The starting design was a nanobody set against the strands and adjoining helix of its target, the signal recognition particle 19 kDa protein from Thermococci.

Target sequence: MGRFVVWPSELDSRLSRKYGRIVPRSIAVESPRVEEIVRAAEELKFKVIRVEEDKLNPRLSGIDEELRTFGMIVLESPYGKSKSLKLIAQKIREFRRRSA

Starting nanobody: QVQLVESGGGLVQPGRSLRLSCAASGYPVSNLPSAWYRQAPGKQRELVASISILGNTEYADSVKGRFTISRDNGKNTVYLQMNSLKPEDTAVYYCNVADGEYWGQGTQVTVSS

The predicted pose of the binder on its target:
Amino acid sequence: MGRFVVWPSELDSRLSRKYGRIVPRSIAVESPRVEEIVRAAEELKFKVIRVEEDKLNPRLSGIDEELRTFGMIVLESPYGKSKSLKLIAQKIREFRRRSA
Amino acid sequence: QVQLVESGGGLVQPGRSLRLSCAASGYPVSNLPSAWYRQAPGKQRELVASISILGNTEYADSVKGRFTISRDNGKNTVYLQMNSLKPEDTAVYYCNVADGEYWGQGTQVTVSS
């Protein structure tokens, strides 16, 4: 079990890796919201430890206001951070397909 | 920093009810998972009930159907409603948030026949 911080920008397809995207763009999702990440994590049976809605990823300092996403989530997962983010992104894509 | 203050414990007869409260300060409980644990003398601390950020609940088998965890975000407070109390429920009850990061000091519940 590993505990790590997740920023929405880390799986956001609108952002480059320079601004902190970790998930490959082909798997990433556009403008992921904190509530979507929390829902995905809970459905994957990850532990959601804490949400800090007002925090801004320091990597987004100086970015256009439209691309600034707030929120920080602390998760615990049986996987490493990179794999966990890919699974979360895939789950969010599933949610969005069901709502379309 | 999160501070937690439990209240509502006491001595009651079997079959009666108690409601425990856990007042949180320093952070909104809507953004934290919450749980109640208990510890009887000579035993390990055990999970009684938990509620996730999204409101999903879990209960120990020994309390299912009798205990209910809930959260009031407006009062920043977590509750444990304990119905049909048994002598086996006697323990110190602890409020916890953030999956073990913050703990209250505990409140004693004694169910005496």

Every judgement of binding came from a predicted interface, so structures and outcomes alike were computed rather than measured. Residues are numbered sequentially along each chain, not by an antibody scheme.

The binder's CDR1 lay along the target stretch from Val48 to Glu52. In CDR2, Ile53 and Leu54 rested against target Val38, while Ser52 and Asn56 hydrogen-bonded to Glu42 on the same helix. In CDR3, Asp99 and Glu101 formed salt bridges with a basic patch made of target Arg3, Lys47 and Arg50.

The first design, P28R in CDR1, was predicted to bind far worse than the start. The proline had made no consistent contact with the target, and with arginine the binder could not be placed reliably, so the contacts offered no explanation.

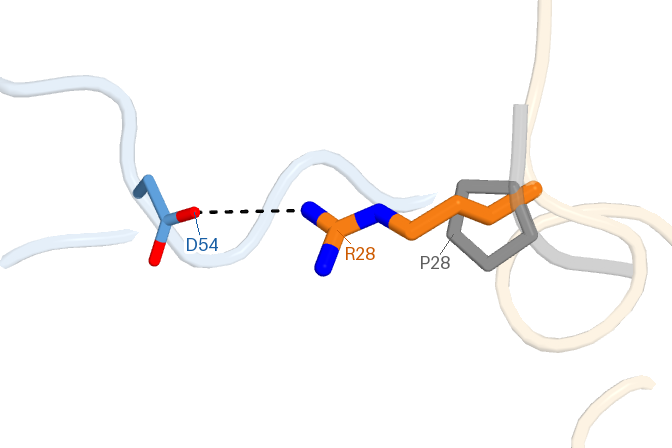
P28R is shown near target Asp54, with the old side chain in gray, the new one in orange and the target in blue. The close-ups each come from a single predicted structure, whose polar contacts are dashed; the text counts only contacts that most of the models share.

L54A, in CDR2, ranked better and became the current lead. Leucine had packed against target Val38, Arg39 and Glu42, whereas alanine kept only the backbone hydrogen bond to Glu42. Binder Ile53 gained contact with target Arg50 and Val51, although binder Glu101 lost its salt bridge to Arg50. The smaller residue may have let its neighbour settle more closely.

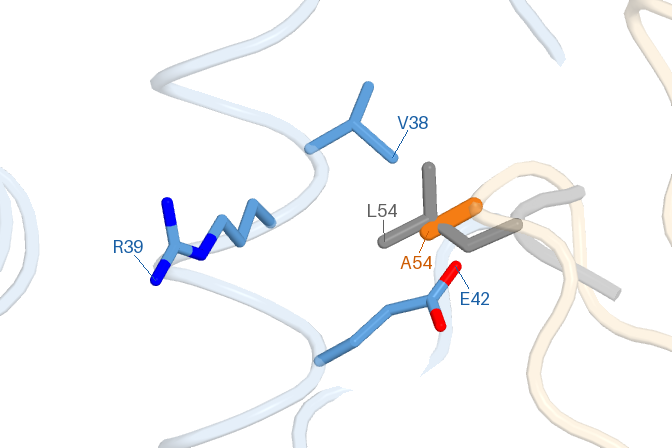
L54A is shown beside target Val38, Arg39 and Glu42.

In CDR3 of this lead, E101Q was predicted to impair binding severely. The glutamate had paired with target Arg3, and its neutral counterpart left no dependable binding position. Because the side chains are similar in size, the charge was probably what mattered.

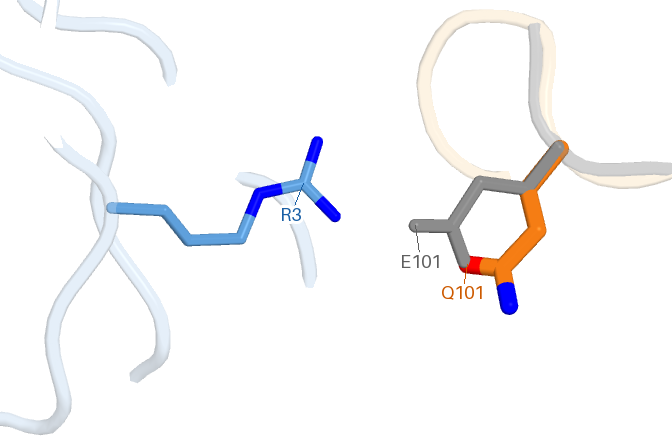
E101Q is overlaid on the earlier pose, next to target Arg3.

A98V, also in CDR3, ranked far worse than the current lead. Alanine had only grazed target Ile49, and the valine complex was too uncertain to interpret. There may have been too little room for a branched side chain.

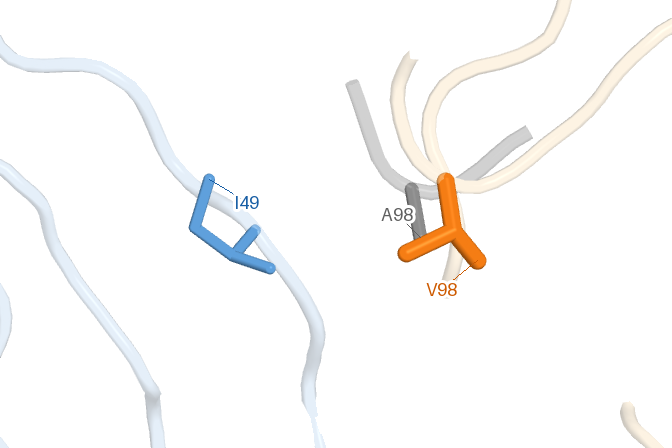
A98V is shown with target Ile49.

A98L was likewise expected to hurt badly. Leucine branches farther from the backbone than valine, yet exchanging alanine's light contact with target Ile49 for this longer group again left the pose unresolved. This suggested a limit on size in general.

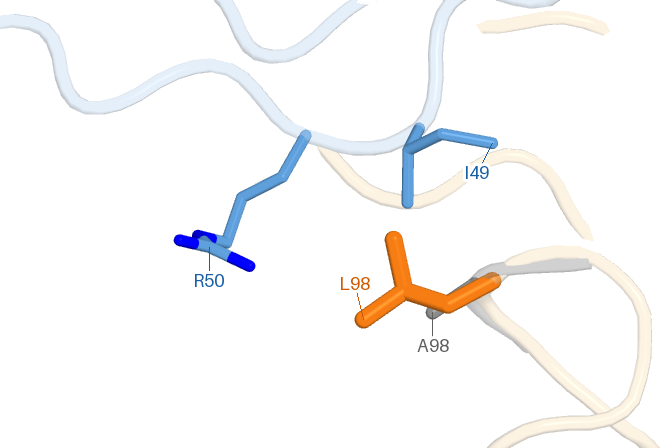
A98L is superimposed on the earlier pose, with target Ile49 and Arg50.

The CDR1 substitution Y27D was predicted to be highly damaging. Tyrosine had lain against target Arg50 and hydrogen-bonded to the backbone of Val51. Aspartate might in principle attract an arginine, but no reliable complex emerged, perhaps because it lacked the ring's reach and surface.

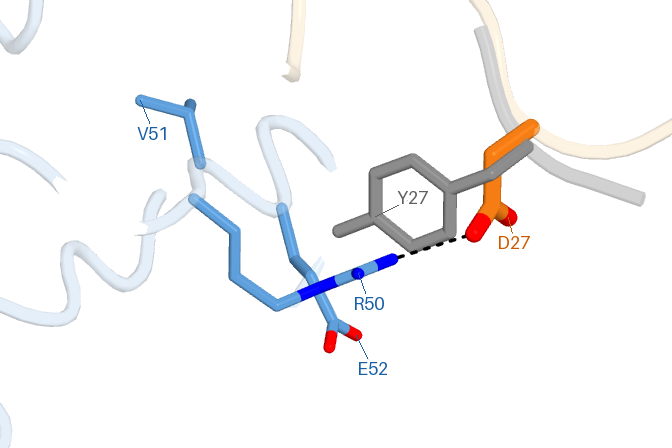
Y27D is shown alongside target Arg50, Val51 and Glu52.

With L32F in the same loop, the design was predicted to bind much worse. Leucine had also rested on target Arg50, and phenylalanine gave no trustworthy arrangement. The site may have depended on leucine's particular shape.

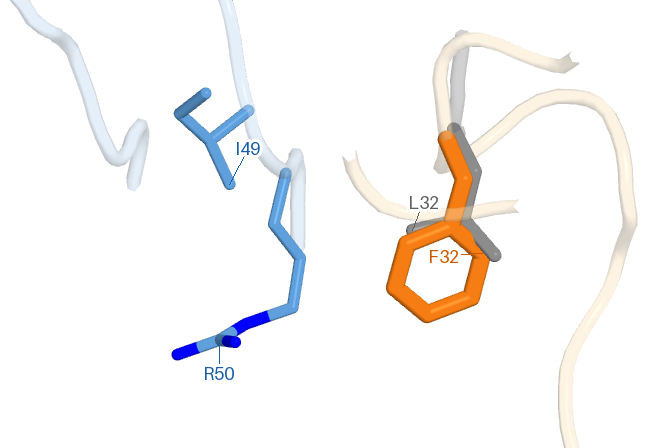
L32F is shown near target Ile49 and Arg50.

D99Q, in CDR3, was predicted to improve binding and joined L54A in the current lead. Aspartate had formed a salt bridge with target Lys47 but also sat near the like charge of target Glu76. Glutamine kept the packing against target Ile49 and hydrogen-bonded to the backbone of Val48. That bond and the relief of repulsion plausibly outweighed the loss of the ion pair and of binder Ile53's contact with target Val51.

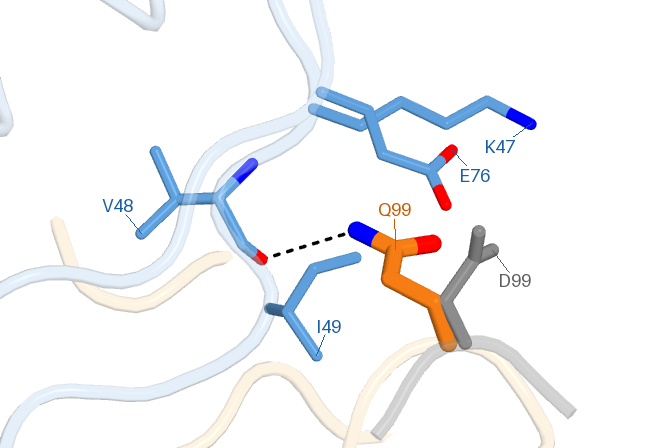
D99Q is shown among target Lys47, Val48, Ile49 and Glu76.

N31L, in CDR1, was expected to help and was also carried forward. Asparagine had touched target Val51 and Glu53, with a main-chain hydrogen bond to Val51. Leucine gave up that bond but extended the packing to Glu35 and Val38 on the target helix, which may have suited its nonpolar surface. The pose shifted: binder Pro28 reached target Glu53, binder Leu32 moved from target Arg50 to Val48 and Val51, and binder Tyr27 let go of Arg50 and Val51.

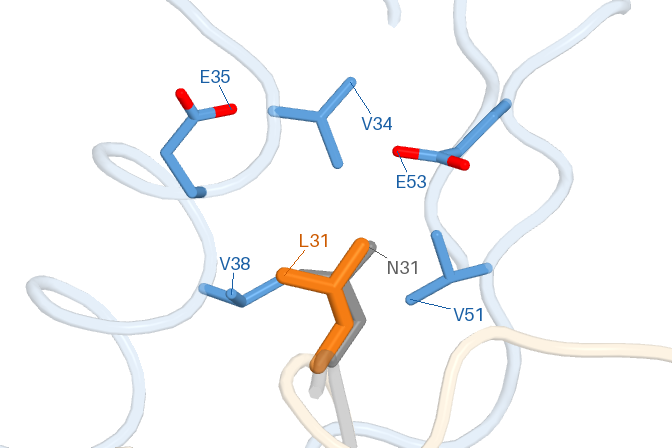
N31L is shown with the old binder overlaid on the new pose, amid target Val34, Glu35, Val38, Val51 and Glu53.

The next design, A98E, ranked far worse than this lead. Alanine by now packed against target Ile49, and glutamate left the binder without a well-defined position. As with valine and leucine, excess bulk was a likely cause, here perhaps compounded by a charge beside a nonpolar surface.

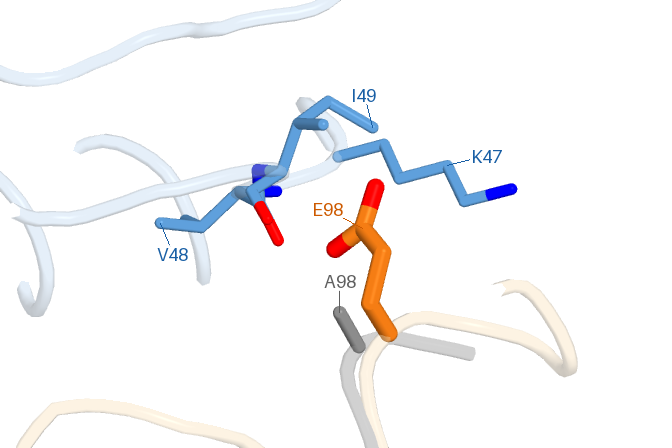
A98E is placed on the earlier pose, beside target Lys47, Val48 and Ile49.

In CDR2, S52A was predicted to bind far worse. Both serine and alanine only brushed target Glu42. Elsewhere, binder Leu32 lost target Val51, and binder Gln99 replaced Glu101 in packing against target Lys47. These modest changes did not account for so large an effect.

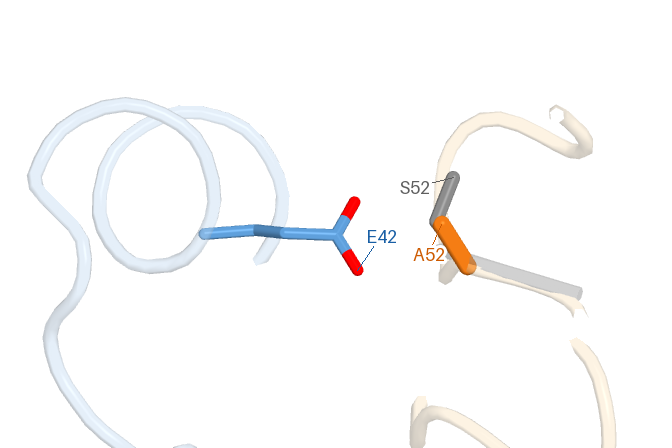
S52A is shown next to target Glu42.

L32I was predicted to impair binding greatly. Leucine had covered target Val48 and Val51, but isoleucine sat against Arg50 in a shifted pose. Binder Tyr27 and Leu31 hydrogen-bonded to the target backbone at Val51, while Leu31 left the helix and binder Pro28 left target Glu53. Together with L32F, this suggested that hydrophobicity alone was insufficient here.

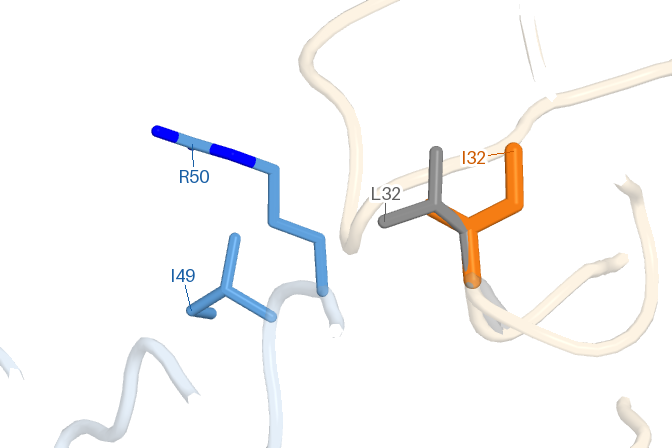
L32I is shown with the old binder superimposed on the new pose, near target Ile49 and Arg50.

P33L, in CDR1, was predicted to be tolerated, ranking about level with the current lead, and was not kept. Proline had scarcely reached target Glu42, whereas leucine packed against target Ile49 and paired with its backbone. The binder shifted, gaining hydrogen bonds to target Val51 and Glu42 but losing the contacts of its Leu31 with the helix and its Pro28 with Glu53. The gains and losses appeared to cancel.

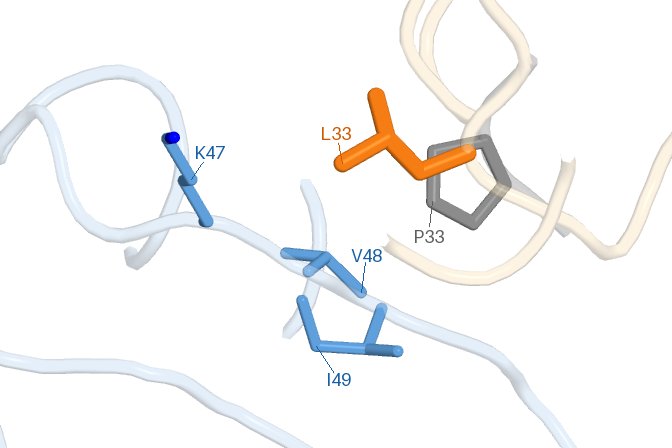
P33L is shown with the old binder laid over the new pose, beside target Lys47, Val48 and Ile49.

The CDR2 substitution I53K was expected to hurt severely. Isoleucine had nestled among target Val38, Arg39, Glu42 and Val48, with a backbone hydrogen bond to Glu42. Lysine yielded no credible pose, probably because a positive charge was ill suited to the valines and the arginine, despite the nearby glutamate.

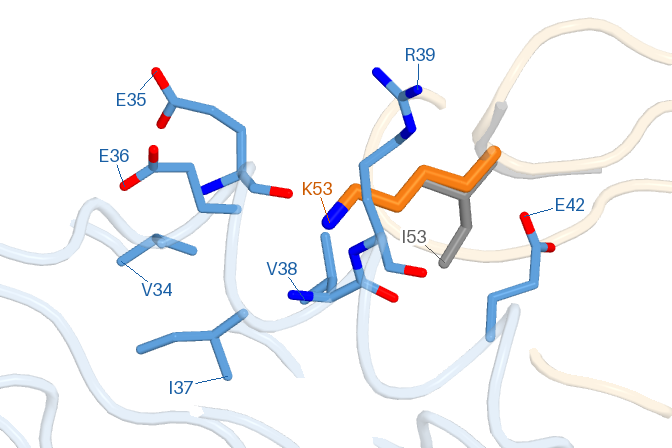
I53K is overlaid on the earlier pose, facing target residues that include Val38, Arg39 and Glu42.

P28R, now made in the lead carrying L54A, D99Q and N31L, was predicted to be advantageous and was retained. Arginine preserved proline's packing against target Glu53 and added salt bridges to Glu35 and Glu53, although binder Leu31 lost target Val38 and binder Leu32 lost target Val51. The same substitution had ranked far worse at the start. The shift that accompanied N31L had probably brought this position within reach of the acidic residues, though no design isolated that dependence.

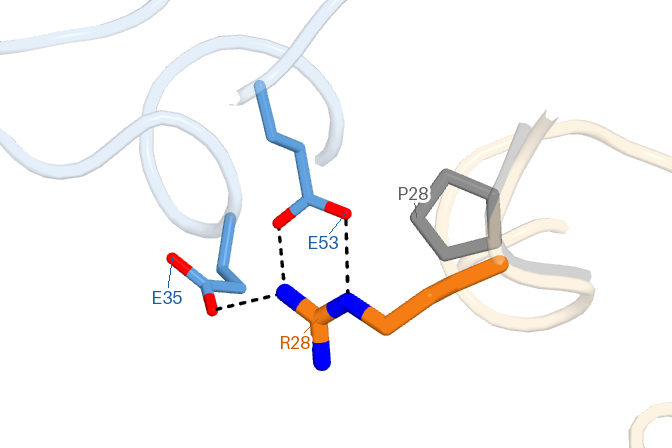
P28R is shown with target Glu35 and Glu53.

L31I ranked far worse than the new lead. Isoleucine touched the same target residues as leucine, namely Glu35, Val51 and Glu53. The losses lay in CDR3, where Gln99 and Glu101 parted from target Lys47 and Glu101 lost its salt bridge to target Arg3. Branching nearer the backbone may have subtly altered how the distant loop sat.

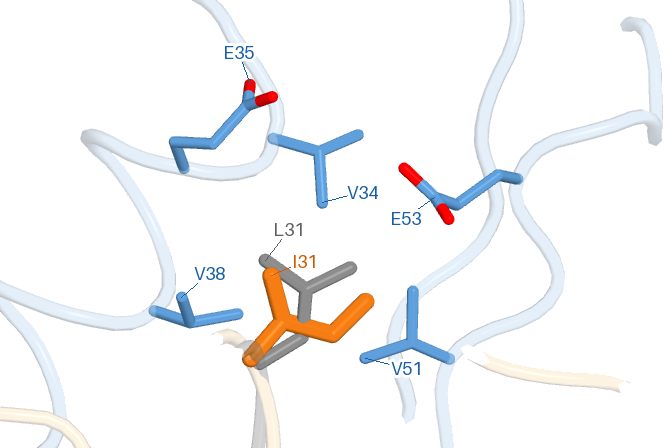
L31I is shown among target Val34, Glu35, Val38, 

Val51 and Glu53.

The best design overall combined P28R, N31L, L54A and D99Q. It was predicted to bind far better than the start, and its interface was modelled with confidence.

Final nanobody: QVQLVESGGGLVQPGRSLRLSCAASGYRVSLLPSAWYRQAPGKQRELVASISIAGNTEYADSVKGRFTISRDNGKNTVYLQMNSLKPEDTAVYYCNVAQGEYWGQGTQVTVSS

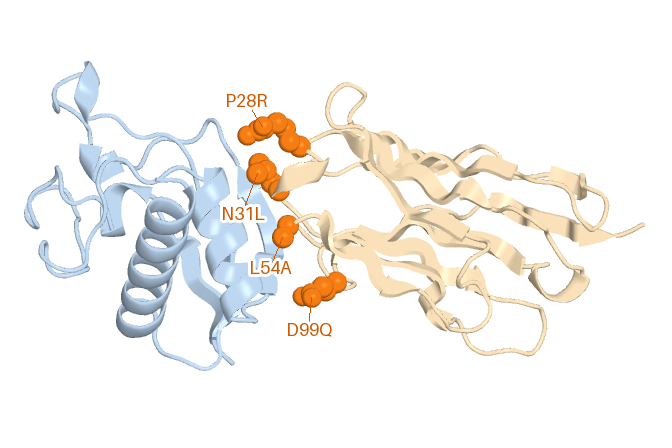
The final complex is shown with the target in pale blue, the binder in pale orange and the substituted side chains as orange spheres.

The predictions favoured a binder with a nonpolar centre and complementary charges on either side. At the centre, binder Ile53 covered the target's helix and Val48, while positions 31 and 32 did best with leucine. On one side, binder Arg28 met target Glu35 and Glu53, provided that the loop lay close enough. On the other, binder Glu101 met target Arg3 and Lys47, with neutral glutamine preferred at binder position 99, where aspartate had approached target Glu76. Alanine was favoured at binder positions 54 and 98, and serine at 52. The changes to avoid, by these predictions, were added bulk at 98, lysine at 53, loss of the charge at 101, aspartate in place of a Tyr27 that touches the target, and even seemingly conservative replacements for the leucines at 31 and 32.